# Reading an antibody interface with a nuclear transport factor 2 family protein

The target is a nuclear transport factor 2 family protein from Paenibacillus: MVDVQLFLRRYNEVWNEPDAERRRRRIAELWTEEGAHYMETNAFVGHVAIEDRIRSTYERYVGTGEYIFEIDSSFNYHHDAVRLRWFMVPQSGGNVVAAGTVFILLDQYGRIQTDYQFSDAI

The starting binder is an antibody Fv: VH: QVQLVQSGAEVKKPGSSVKVSCKASGGTFDHFALSWVRQAPGQGLEWMGGIESLIDFINYAQKFQGRVTITADESTSTAYMELSSLRSEDTAVYYCAREILRSEYPSDIWGQGTMVTVSS VL: DIQMTQSPSTLSASVGDRVTITCRASRDVRNHLAWYQQKPGKAPKLLIYLASNLYSGVPSRFSGSGSGTEFTLTISSLQPDDFATYYCQQLKFPGPYTFGGGTKVEIK

Structure prediction before any mutation:
């Protein structure tokens, strides 16, 4: 049985993880070996591509000390699918500066086979 | 090493649309921020809109909201800017530019510019 | 949209002069400000990023200062190559990433 709360915590944490080795390990725990991370403008398949994608986002927005990624406490889960909302917020506090939705398809072991990231209007 | 190569000059009638392309070469297209900036003859620089590919975020200047559409195609390393309902005031040089100025490794890469002339 | 007010719009100067150009933002942009030089028929060239950092290959006579809402570009001793138009741009995410109106530096 999938512990969805633990899954969401780990998913959120990986986007804010400063340590490269811990990040790689979390990605291997979260995505299947052939896992696909889709964005509107690009696609990343497999752990190496996904790690590169997550690392670049961390470095641009979080590693600067300016922002952090958060997920909404409200989410939907049924039939091995998760729908969640994400926010990019200033670390100093203040209004959300970017937001979106992720739709996630899990395997029978609770690992990501495919996730689709969408950007939303604020 | 990375170069931004834009599509050629265009002459358009009022009321029509123009779509300008911007292709990255000599490097990768992913992990980027890209802006569209225009300059009418004798005028200053005007930011139109941009894309933050790492979060699929697109924003437009209020002036162009509703008339401008920015897209990107990962498979061809090409970004596009489409401006609709053209008027004579839209006559300008249109630039694409890579916006990696908020990092310790800044990059100042501009396309060569695309002249768009709107005349009846 | 954050408005950028750049002054002066035109500046006449002689070789050797100290030149100061200012930009004011309508809201706090921290240090997310760039300065560009543009010559006729050319794309802009980056001079200063993050308000005060000199871009690679830019002569040391150029300097930037300021934070928040007030920013200054200084040319300590104007050279013939420096007669151009200068723009500030604020780059505070999520944008819009607005430019100042420009300052044309002309020979006196």
């Amino acid at each position: 049985m999938v512990d969805v709360q633990l899954f969401l915590r780990r998913y959120n944490e990986v986007w804010n993880e400063p340590d490269a080795e811990r990040r790689r390990r979390r990605i291997a725990e979260l995505w299947t070996e052939e896992g696909a991370h889709y964005m509107e403008t690009n696609a990343f398949v497999g752990h190496v591509a996904i790690e590169d994608r997550i690392r670049s986002t961390y470095e641009r927005y979080v590693g600067t000390g300016e922002y952090i990624f958060e997920i909404d406490s409200s989410f939907n889960y049924h039939h091995d699918a998760v729908r969640l909302r994400w926010f990019m917020v200033p670390q100093s506090g203040g209004n959300v500066v970017a937001a979106g939705t992720v739709f996630i398809l899990l395997d029978q072991y609770g690992r990501i086979q495919t996730d689709y990231q969408f950007s939303d209007a604020i | 090493q990375v170069q931004l190569v834009q599509s050629g000059a265009e002459v358009k009638k009022p009321g029509s649309s123009v779509k300008v392309s911007c292709k990255a070469s000599g490097g990768t297209f992913d992990h980027f921020a890209l802006s569209w900036v225009r300059q009418a003859p004798g005028q200053g620089l005007e930011w139109m809109g941009g894309i933050e590919s790492l979060i699929d975020f697109i924003n437009y200047a209020q002036k162009f909201q509703g008339r401008v559409t920015i897209t990107a195609d990962e498979s061809t390393s090409t970004a596009y800017m489409e401006l609709s309902s053209l008027r004579s005031e839209d006559t300008a040089v249109y630039y694409c530019a890579r916006e990696i100025l908020r990092s310790e490794y800044p990059s100042d890469i501009w396309g060569q510019g695309t002249m768009v002339t709107v005349s009846s | 949209d954050i408005q950028m007010t750049q002054s002066p719009s035109t500046l006449s100067a002689s070789v050797g002069d100290r030149v100061t150009i200012t930009c004011r933002a309508s809201r706090d942009v921290r240090n997310h400000l760039a300065w560009y030089q543009q010559k006729p028929g050319k794309a802009p060239k980056l001079l200063i990023y993050l308000a005060s950092n000199l871009y690679s290959g830019v002569p040391s006579r150029f300097s930037g200062s300021g934070s928040g809402t007030e920013f200054t570009l200084t040319i300590s001793s104007l050279q013939p190559d420096d007669f151009a138009t200068y723009y500030c741009q604020q780059l505070k995410f999520p944008g819009p990433y607005t430019f100042g109106g420009g300052t044309k530096v002309e020979i006196k």

Residues are numbered sequentially along each chain, with binder residues marked VH or VL. Nothing here is measured: every structure and every effect on binding comes from computation.

The site spans a helical face (Asp52, Arg53, Ser56, Thr57, Arg60, Tyr61), strand residues including Phe44, Tyr67, Met88, Val97 and Ser119, and the loops Met39–Asn42 and Thr64–Glu66. At the start, VH CDR-H1 and CDR-H2 meet the helix, CDR-H2 also reaches the first loop, and VL lies against Glu66 and Tyr67. Each trial is compared with the current lead, the best design up to that point.

## CDR-H2 and the neighbouring CDR-H1

Q: Trial 1 considers VH D56E for the binder. Is it worth it?

A: Probably not; binding is predicted to fall. VH Asp56, in CDR-H2, packs against the target's Met39 and Glu40 and hydrogen-bonds to Thr41 and the Glu40 backbone. Glutamate keeps these contacts and adds a bond to the Thr41 backbone. Elsewhere, however, VH Glu52 loses its salt bridge to the target's Arg60, and VH His31 stops packing against Asp52 and Arg53. The extra methylene may shift the binder away from its best fit on the helix.

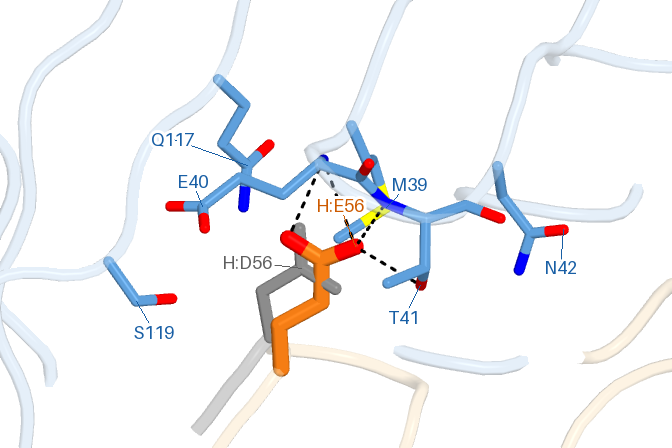
VH D56E beside the target's Met39, Glu40, Thr41 and Ser119, with the old side chain gray, the new one orange and target residues blue. Each close-up shows one of several predicted models, with close polar atoms joined by dashes; only those that persist from model to model count as bonds in the text.

Q: In trial 2, would VH D30L/I51Q/D56E with VL R30A be considered an affinity-maturing change?

A: No, predicted affinity erodes sharply. VH Leu30 removes a negative charge near the target's Asp52 and touches Thr41, while VH position 51 has no lasting contact before or after. VL Ala30 gives up arginine's packing against Glu66, and with VH Glu56 present, VH His31 again loosens from Asp52 and Arg53. D56E is already unfavorable alone, but the further loss cannot be assigned to any one mutation.

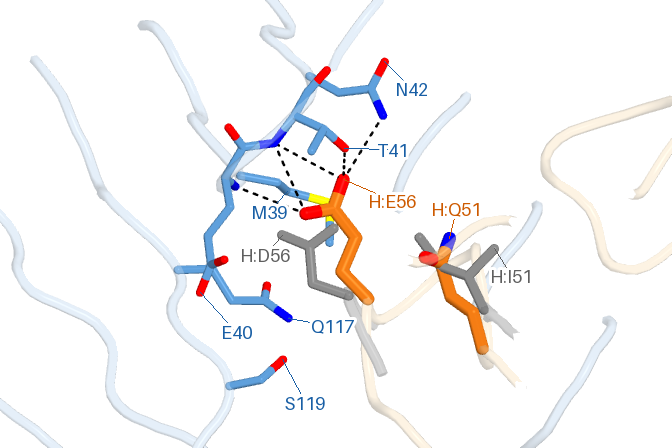
VH D56E and I51Q, with the target's Met39–Asn42, Gln117 and Ser119.

Q: Suppose the current lead acquires VH F32Y in trial 3. Which direction would binding move?

A: Upward, according to the prediction. Neither ring at this CDR-H1 position holds a steady contact with the target, and framework VH Glu74 even loses a hydrogen bond to the backbone of the target's Asn42. The contacts do not explain the gain, although the added hydroxyl might help settle the loop. F32Y is carried forward.

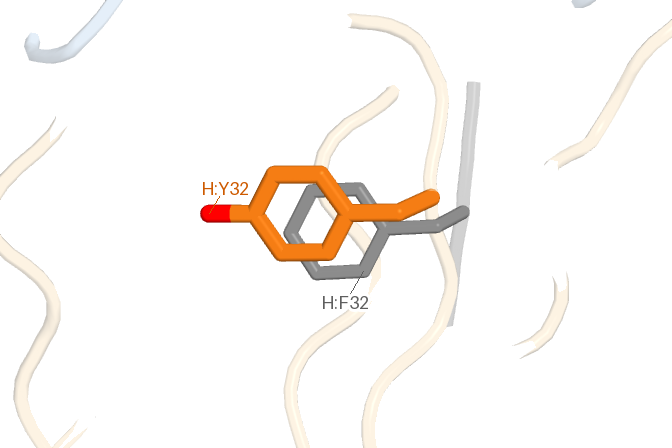
VH F32Y, with no target residue near enough to be drawn.

## Around the target's Arg60 and Glu66

Q: Is the VH E52Q variant of trial 4 expected to bind the target worse?

A: Yes, far worse in the prediction. VH Glu52, in CDR-H2, forms a salt bridge with the target's Arg60 and a hydrogen bond with Tyr61. Glutamine has almost the same shape but no charge, and the complex can no longer be modelled with confidence. This suggests that the charge itself matters.

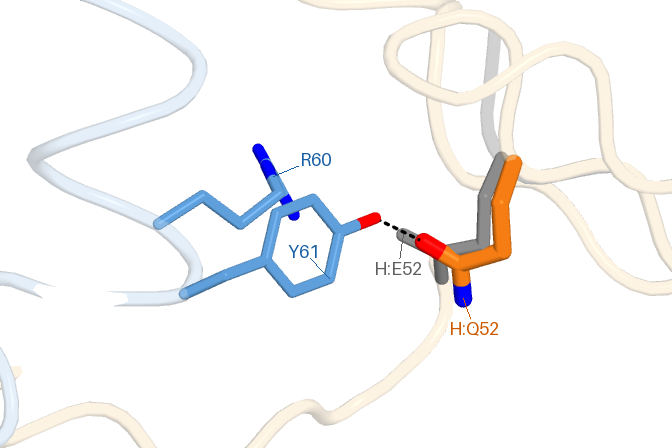
VH E52Q with the target's Arg60 and Tyr61.

Q: For trial 5, could you tell me whether VH E52N loses or gains affinity relative to the current lead?

A: It loses a great deal of predicted affinity. Asparagine is neutral and also shorter than glutamate, and again no reliable binding arrangement emerges. An amide can hydrogen-bond, but apparently cannot replace the carboxylate facing the target's Arg60 and Tyr61.

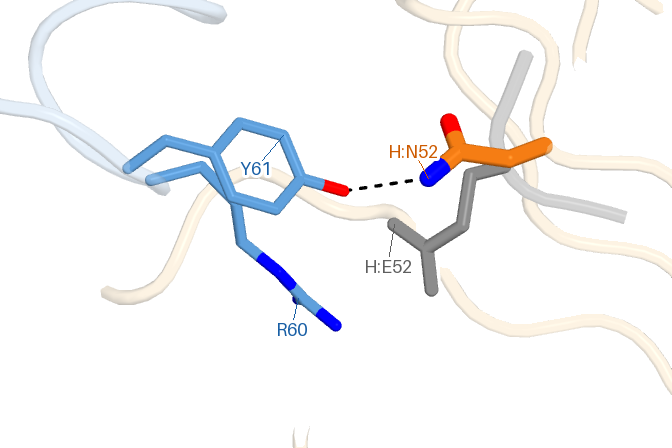
VH E52N with the target's Arg60 and Tyr61.

Q: How does VL K92N change binding in trial 6?

A: It erodes predicted binding. VL Lys92, in CDR-L3, only grazes the target's Glu66 and Tyr67, and asparagine keeps no stable contact at all. VH Ile55 also loses its packing against Met88. A long, positive side chain plausibly helps near acidic Glu66 even when the direct contact is faint.

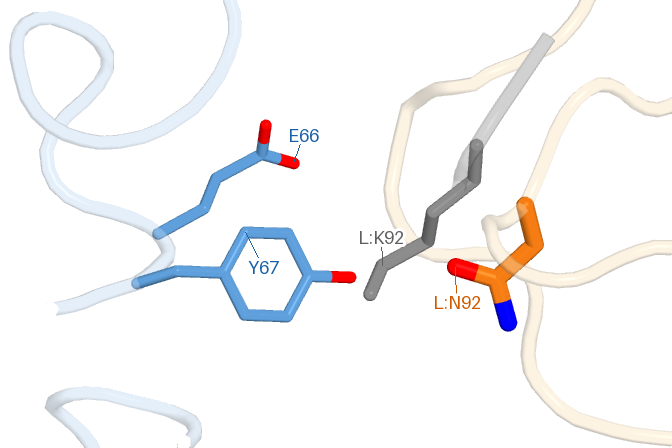
VL K92N with the target's Glu66 and Tyr67.

Q: Trial 7 considers VH E52M. Is that worth making?

A: Probably not; a large fall in binding is predicted. Methionine has the reach of glutamate, but cannot pair with the charge of the target's Arg60 and is a poor hydrogen-bond partner for Tyr61. The binder's placement becomes uncertain, so length alone seems insufficient.

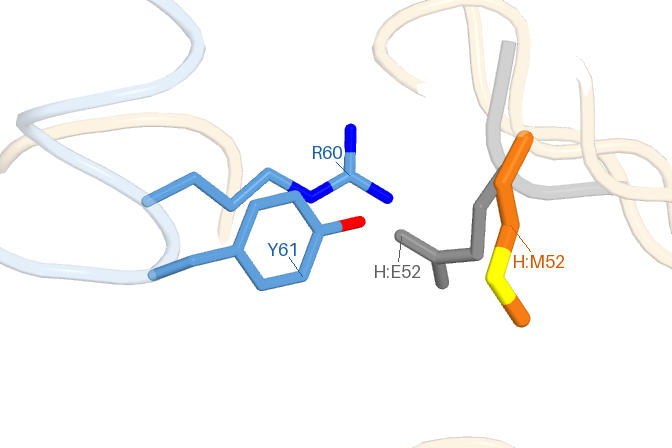
VH E52M with the target's Arg60 and Tyr61.

## The helical face

Q: Would VH L54Y, in trial 8, count as an affinity-maturing change?

A: Yes, it matures predicted affinity. VH Leu54, in CDR-H2, rests on the target's Ser56, Arg60 and Tyr61, with a backbone hydrogen bond to Arg53. Tyrosine preserves all this and also reaches Thr57, so the broader ring probably covers the helix better. In CDR-H3, VH Arg102 gains contact with Thr64 while VH Leu101 loses contact with Arg60. L54Y joins the current lead.

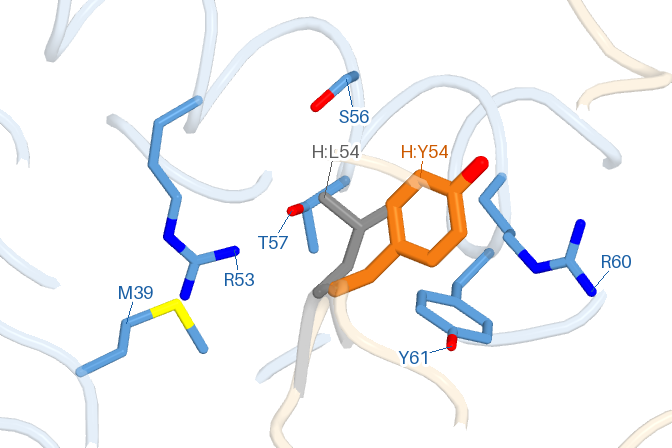
VH L54Y with the target's Arg53, Ser56, Thr57, Arg60 and Tyr61.

Q: If the current lead acquires VH H31Y/Y54L/S107D/D108Y in trial 9, which way would binding move?

A: Upward, most likely, going by the prediction. VH Tyr31 keeps histidine's packing against the target's Phe44, Asp52 and Ser56 and its hydrogen bond to Asp52, but drops the Arg53 contact and the bond to Ser56. The restored VH Leu54 now reaches Thr57 too. VH positions 107 and 108, in CDR-H3, have no lasting target contact in either form.

Elsewhere, VH Phe57 meets Ala98, VH Leu101 returns to Arg60 and VL Pro94 meets Val97, while contacts with Trp86, Asn42 and Thr64 fade. The credit belongs to the combination, so this does not show that leucine beats tyrosine at VH 54. The whole set is carried forward.

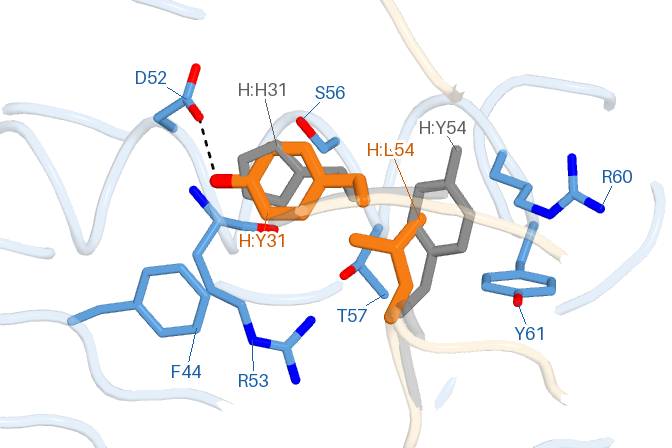
VH Y54L and H31Y with the target's Phe44, Asp52, Arg53, Ser56, Thr57, Arg60 and Tyr61.

Q: Is trial 10's variant, VH A33W/L54T/S103Y with VL K92H, going to bind worse?

A: Yes, it is predicted to bind much worse. VH Thr54 gains a hydrogen bond to the target's Tyr61 but stops packing against Ser56, Arg60 and Tyr61. VL Lys92, which in the current lead forms a salt bridge with Glu66 and a hydrogen bond with Tyr67, loses both as histidine. The bulky VH Trp33 and Tyr103 merely brush Arg60 and Glu59, respectively, and VH Tyr31 loses much of its hold on the target. Any of these could contribute.

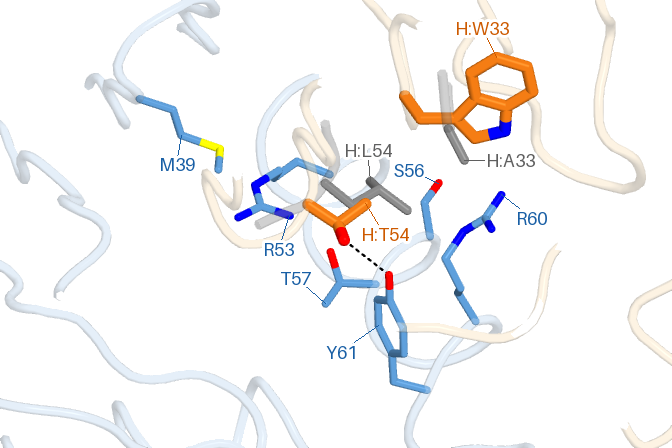
VH L54T and A33W with the target's Arg53, Ser56, Thr57, Arg60 and Tyr61.

## Across the VH and VL contact surfaces

Q: Could you tell me whether VH D56T, in trial 11, loses or gains affinity against the current lead?

A: It loses affinity in the prediction. Threonine removes a negative charge close to the target's Glu40, which sounds helpful. But it forfeits aspartate's hydrogen bonds to Thr41 and the Glu40 backbone, along with the packing on that loop, and contacts only Ser119. VH Tyr31 also slips from Phe44 and Ser56. With glutamate unfavorable too, this position seems to need a carboxylate at just aspartate's reach.

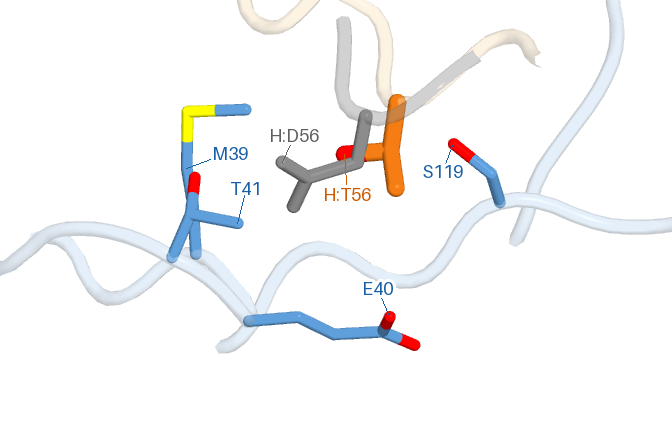
VH D56T with the target's Met39, Glu40, Thr41 and Ser119.

Q: Briefly, how does VH E99K change binding in trial 12?

A: It erodes predicted binding severely. In the current lead, VH Glu99 of CDR-H3 joins VH Glu52 in forming a salt bridge with the target's Arg60. Lysine makes no stable target contact. Reversing the charge removes an attraction and probably adds repulsion.

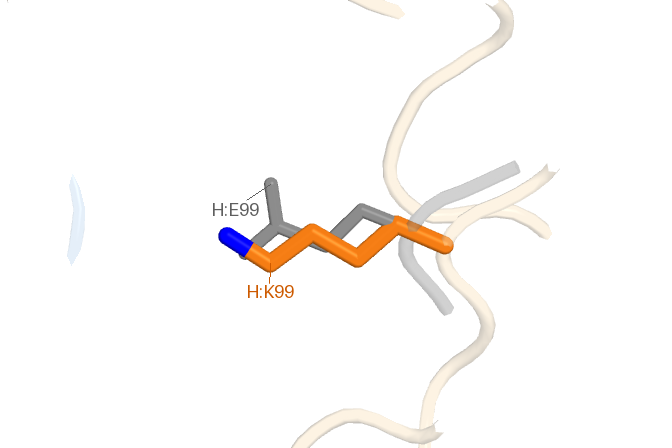
VH E99K, with the old binder laid onto the new pose and no target residue close enough to be drawn.

Q: Trial 13 considers VH E52W. Is it worth it?

A: Probably not; binding is predicted to drop steeply. Tryptophan can stack against arginine, yet no trustworthy pose is found when it replaces the glutamate bonded to the target's Arg60 and Tyr61. Its bulk may add trouble, but what it shares with glutamine, asparagine and methionine is the missing negative charge.

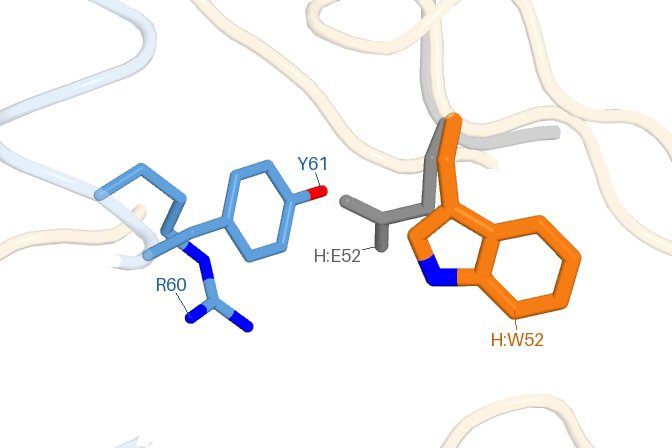
VH E52W with the target's Arg60 and Tyr61.

Q: Would VL P94Y be considered affinity-maturing in trial 14?

A: No, it greatly erodes predicted affinity. Both proline and tyrosine pack against the target's Val97, but nearby VL Lys92 loses its hydrogen bond to Tyr67. That small change hardly explains so large a fall. Proline restricts the backbone and may hold CDR-L3 in a shape that suits this surface.

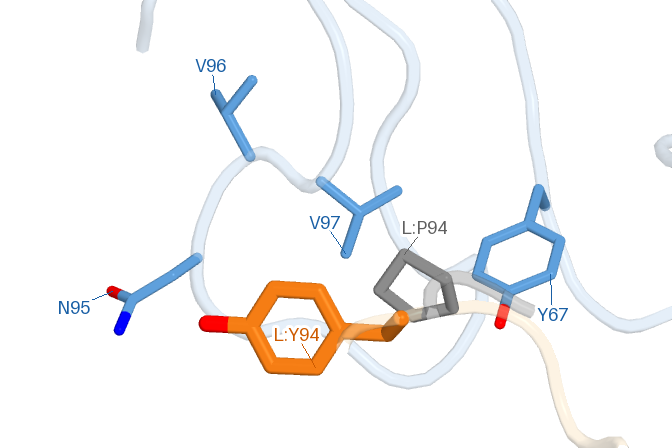
VL P94Y with the target's Tyr67, Asn95, Val96 and Val97.

Q: Imagine the current lead acquires VH L54D/E99D/L101E/S103T in trial 15. Where would binding go?

A: Far downward, the prediction says. More acid near the target's Arg60 might seem attractive, but the shorter VH Asp99 loses the salt bridge, and VH Glu101 only skims the arginine that leucine packs against. VH Asp54 stops packing against Ser56 and Arg60, while VH position 103 stays without steady contact. Contacts with Val97 and Ala98 also disappear. No mutation is isolated here, but together they suggest that Arg60 needs well-placed charge and nonpolar cover.

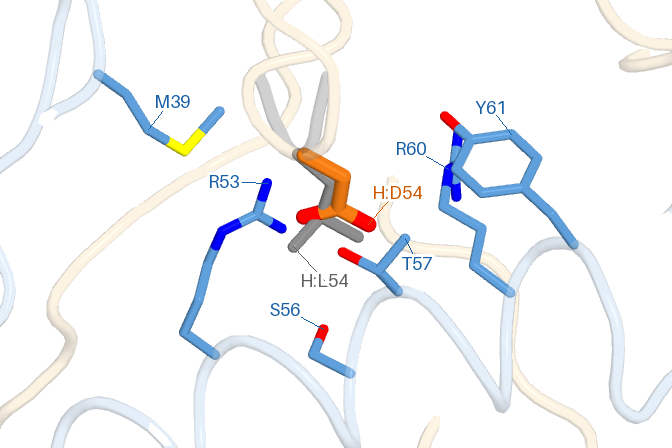
VH L54D with the target's Arg53, Ser56, Thr57, Arg60 and Tyr61.

## The complete interface

The best design overall comes from trial 9: VH: QVQLVQSGAEVKKPGSSVKVSCKASGGTFDYYALSWVRQAPGQGLEWMGGIESLIDFINYAQKFQGRVTITADESTSTAYMELSSLRSEDTAVYYCAREILRSEYPDYIWGQGTMVTVSS VL: DIQMTQSPSTLSASVGDRVTITCRASRDVRNHLAWYQQKPGKAPKLLIYLASNLYSGVPSRFSGSGSGTEFTLTISSLQPDDFATYYCQQLKFPGPYTFGGGTKVEIK

It differs from the start by VH H31Y/F32Y/S107D/D108Y. It is predicted to bind far better, and its interface is modelled with confidence.

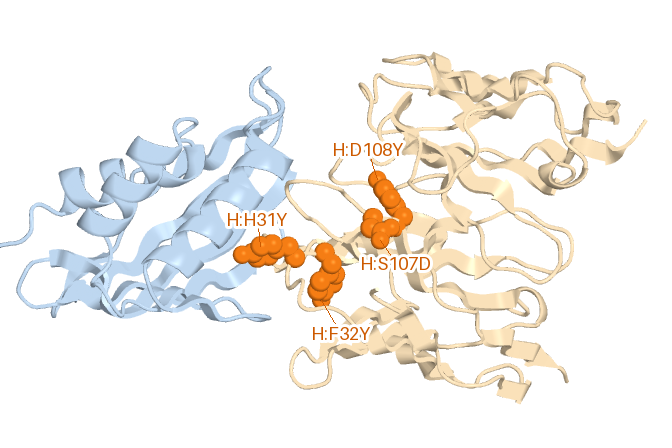
The final complex, with the target pale blue, the binder pale orange and side chains that differ from the start as orange spheres.

## What this target wants

The predictions favor glutamates at VH 52 and VH 99 to pair with the target's Arg60, and a sizeable hydrophobic or aromatic side chain at VH 54 to cover the helix. They favor aspartate at VH 56 for the Met39–Thr41 loop, lysine at VL 92 near Glu66, and proline at VL 94.

Nonpolar contacts from VH Ile55 and VL Phe93 to the patch around Tyr61 and Met88 also carry the modelled interface, though neither position is varied. Tyrosine is favored at VH 32, while VH Tyr31, Asp107 and Tyr108 are supported only as part of a set.

The predictions argue against neutralizing VH 52, reversing the charge at VH 99, replacing VH Asp56 with glutamate or threonine, and giving up VL Lys92 or Pro94. Small polar residues at VH 54 also look risky, although they appear only alongside other mutations.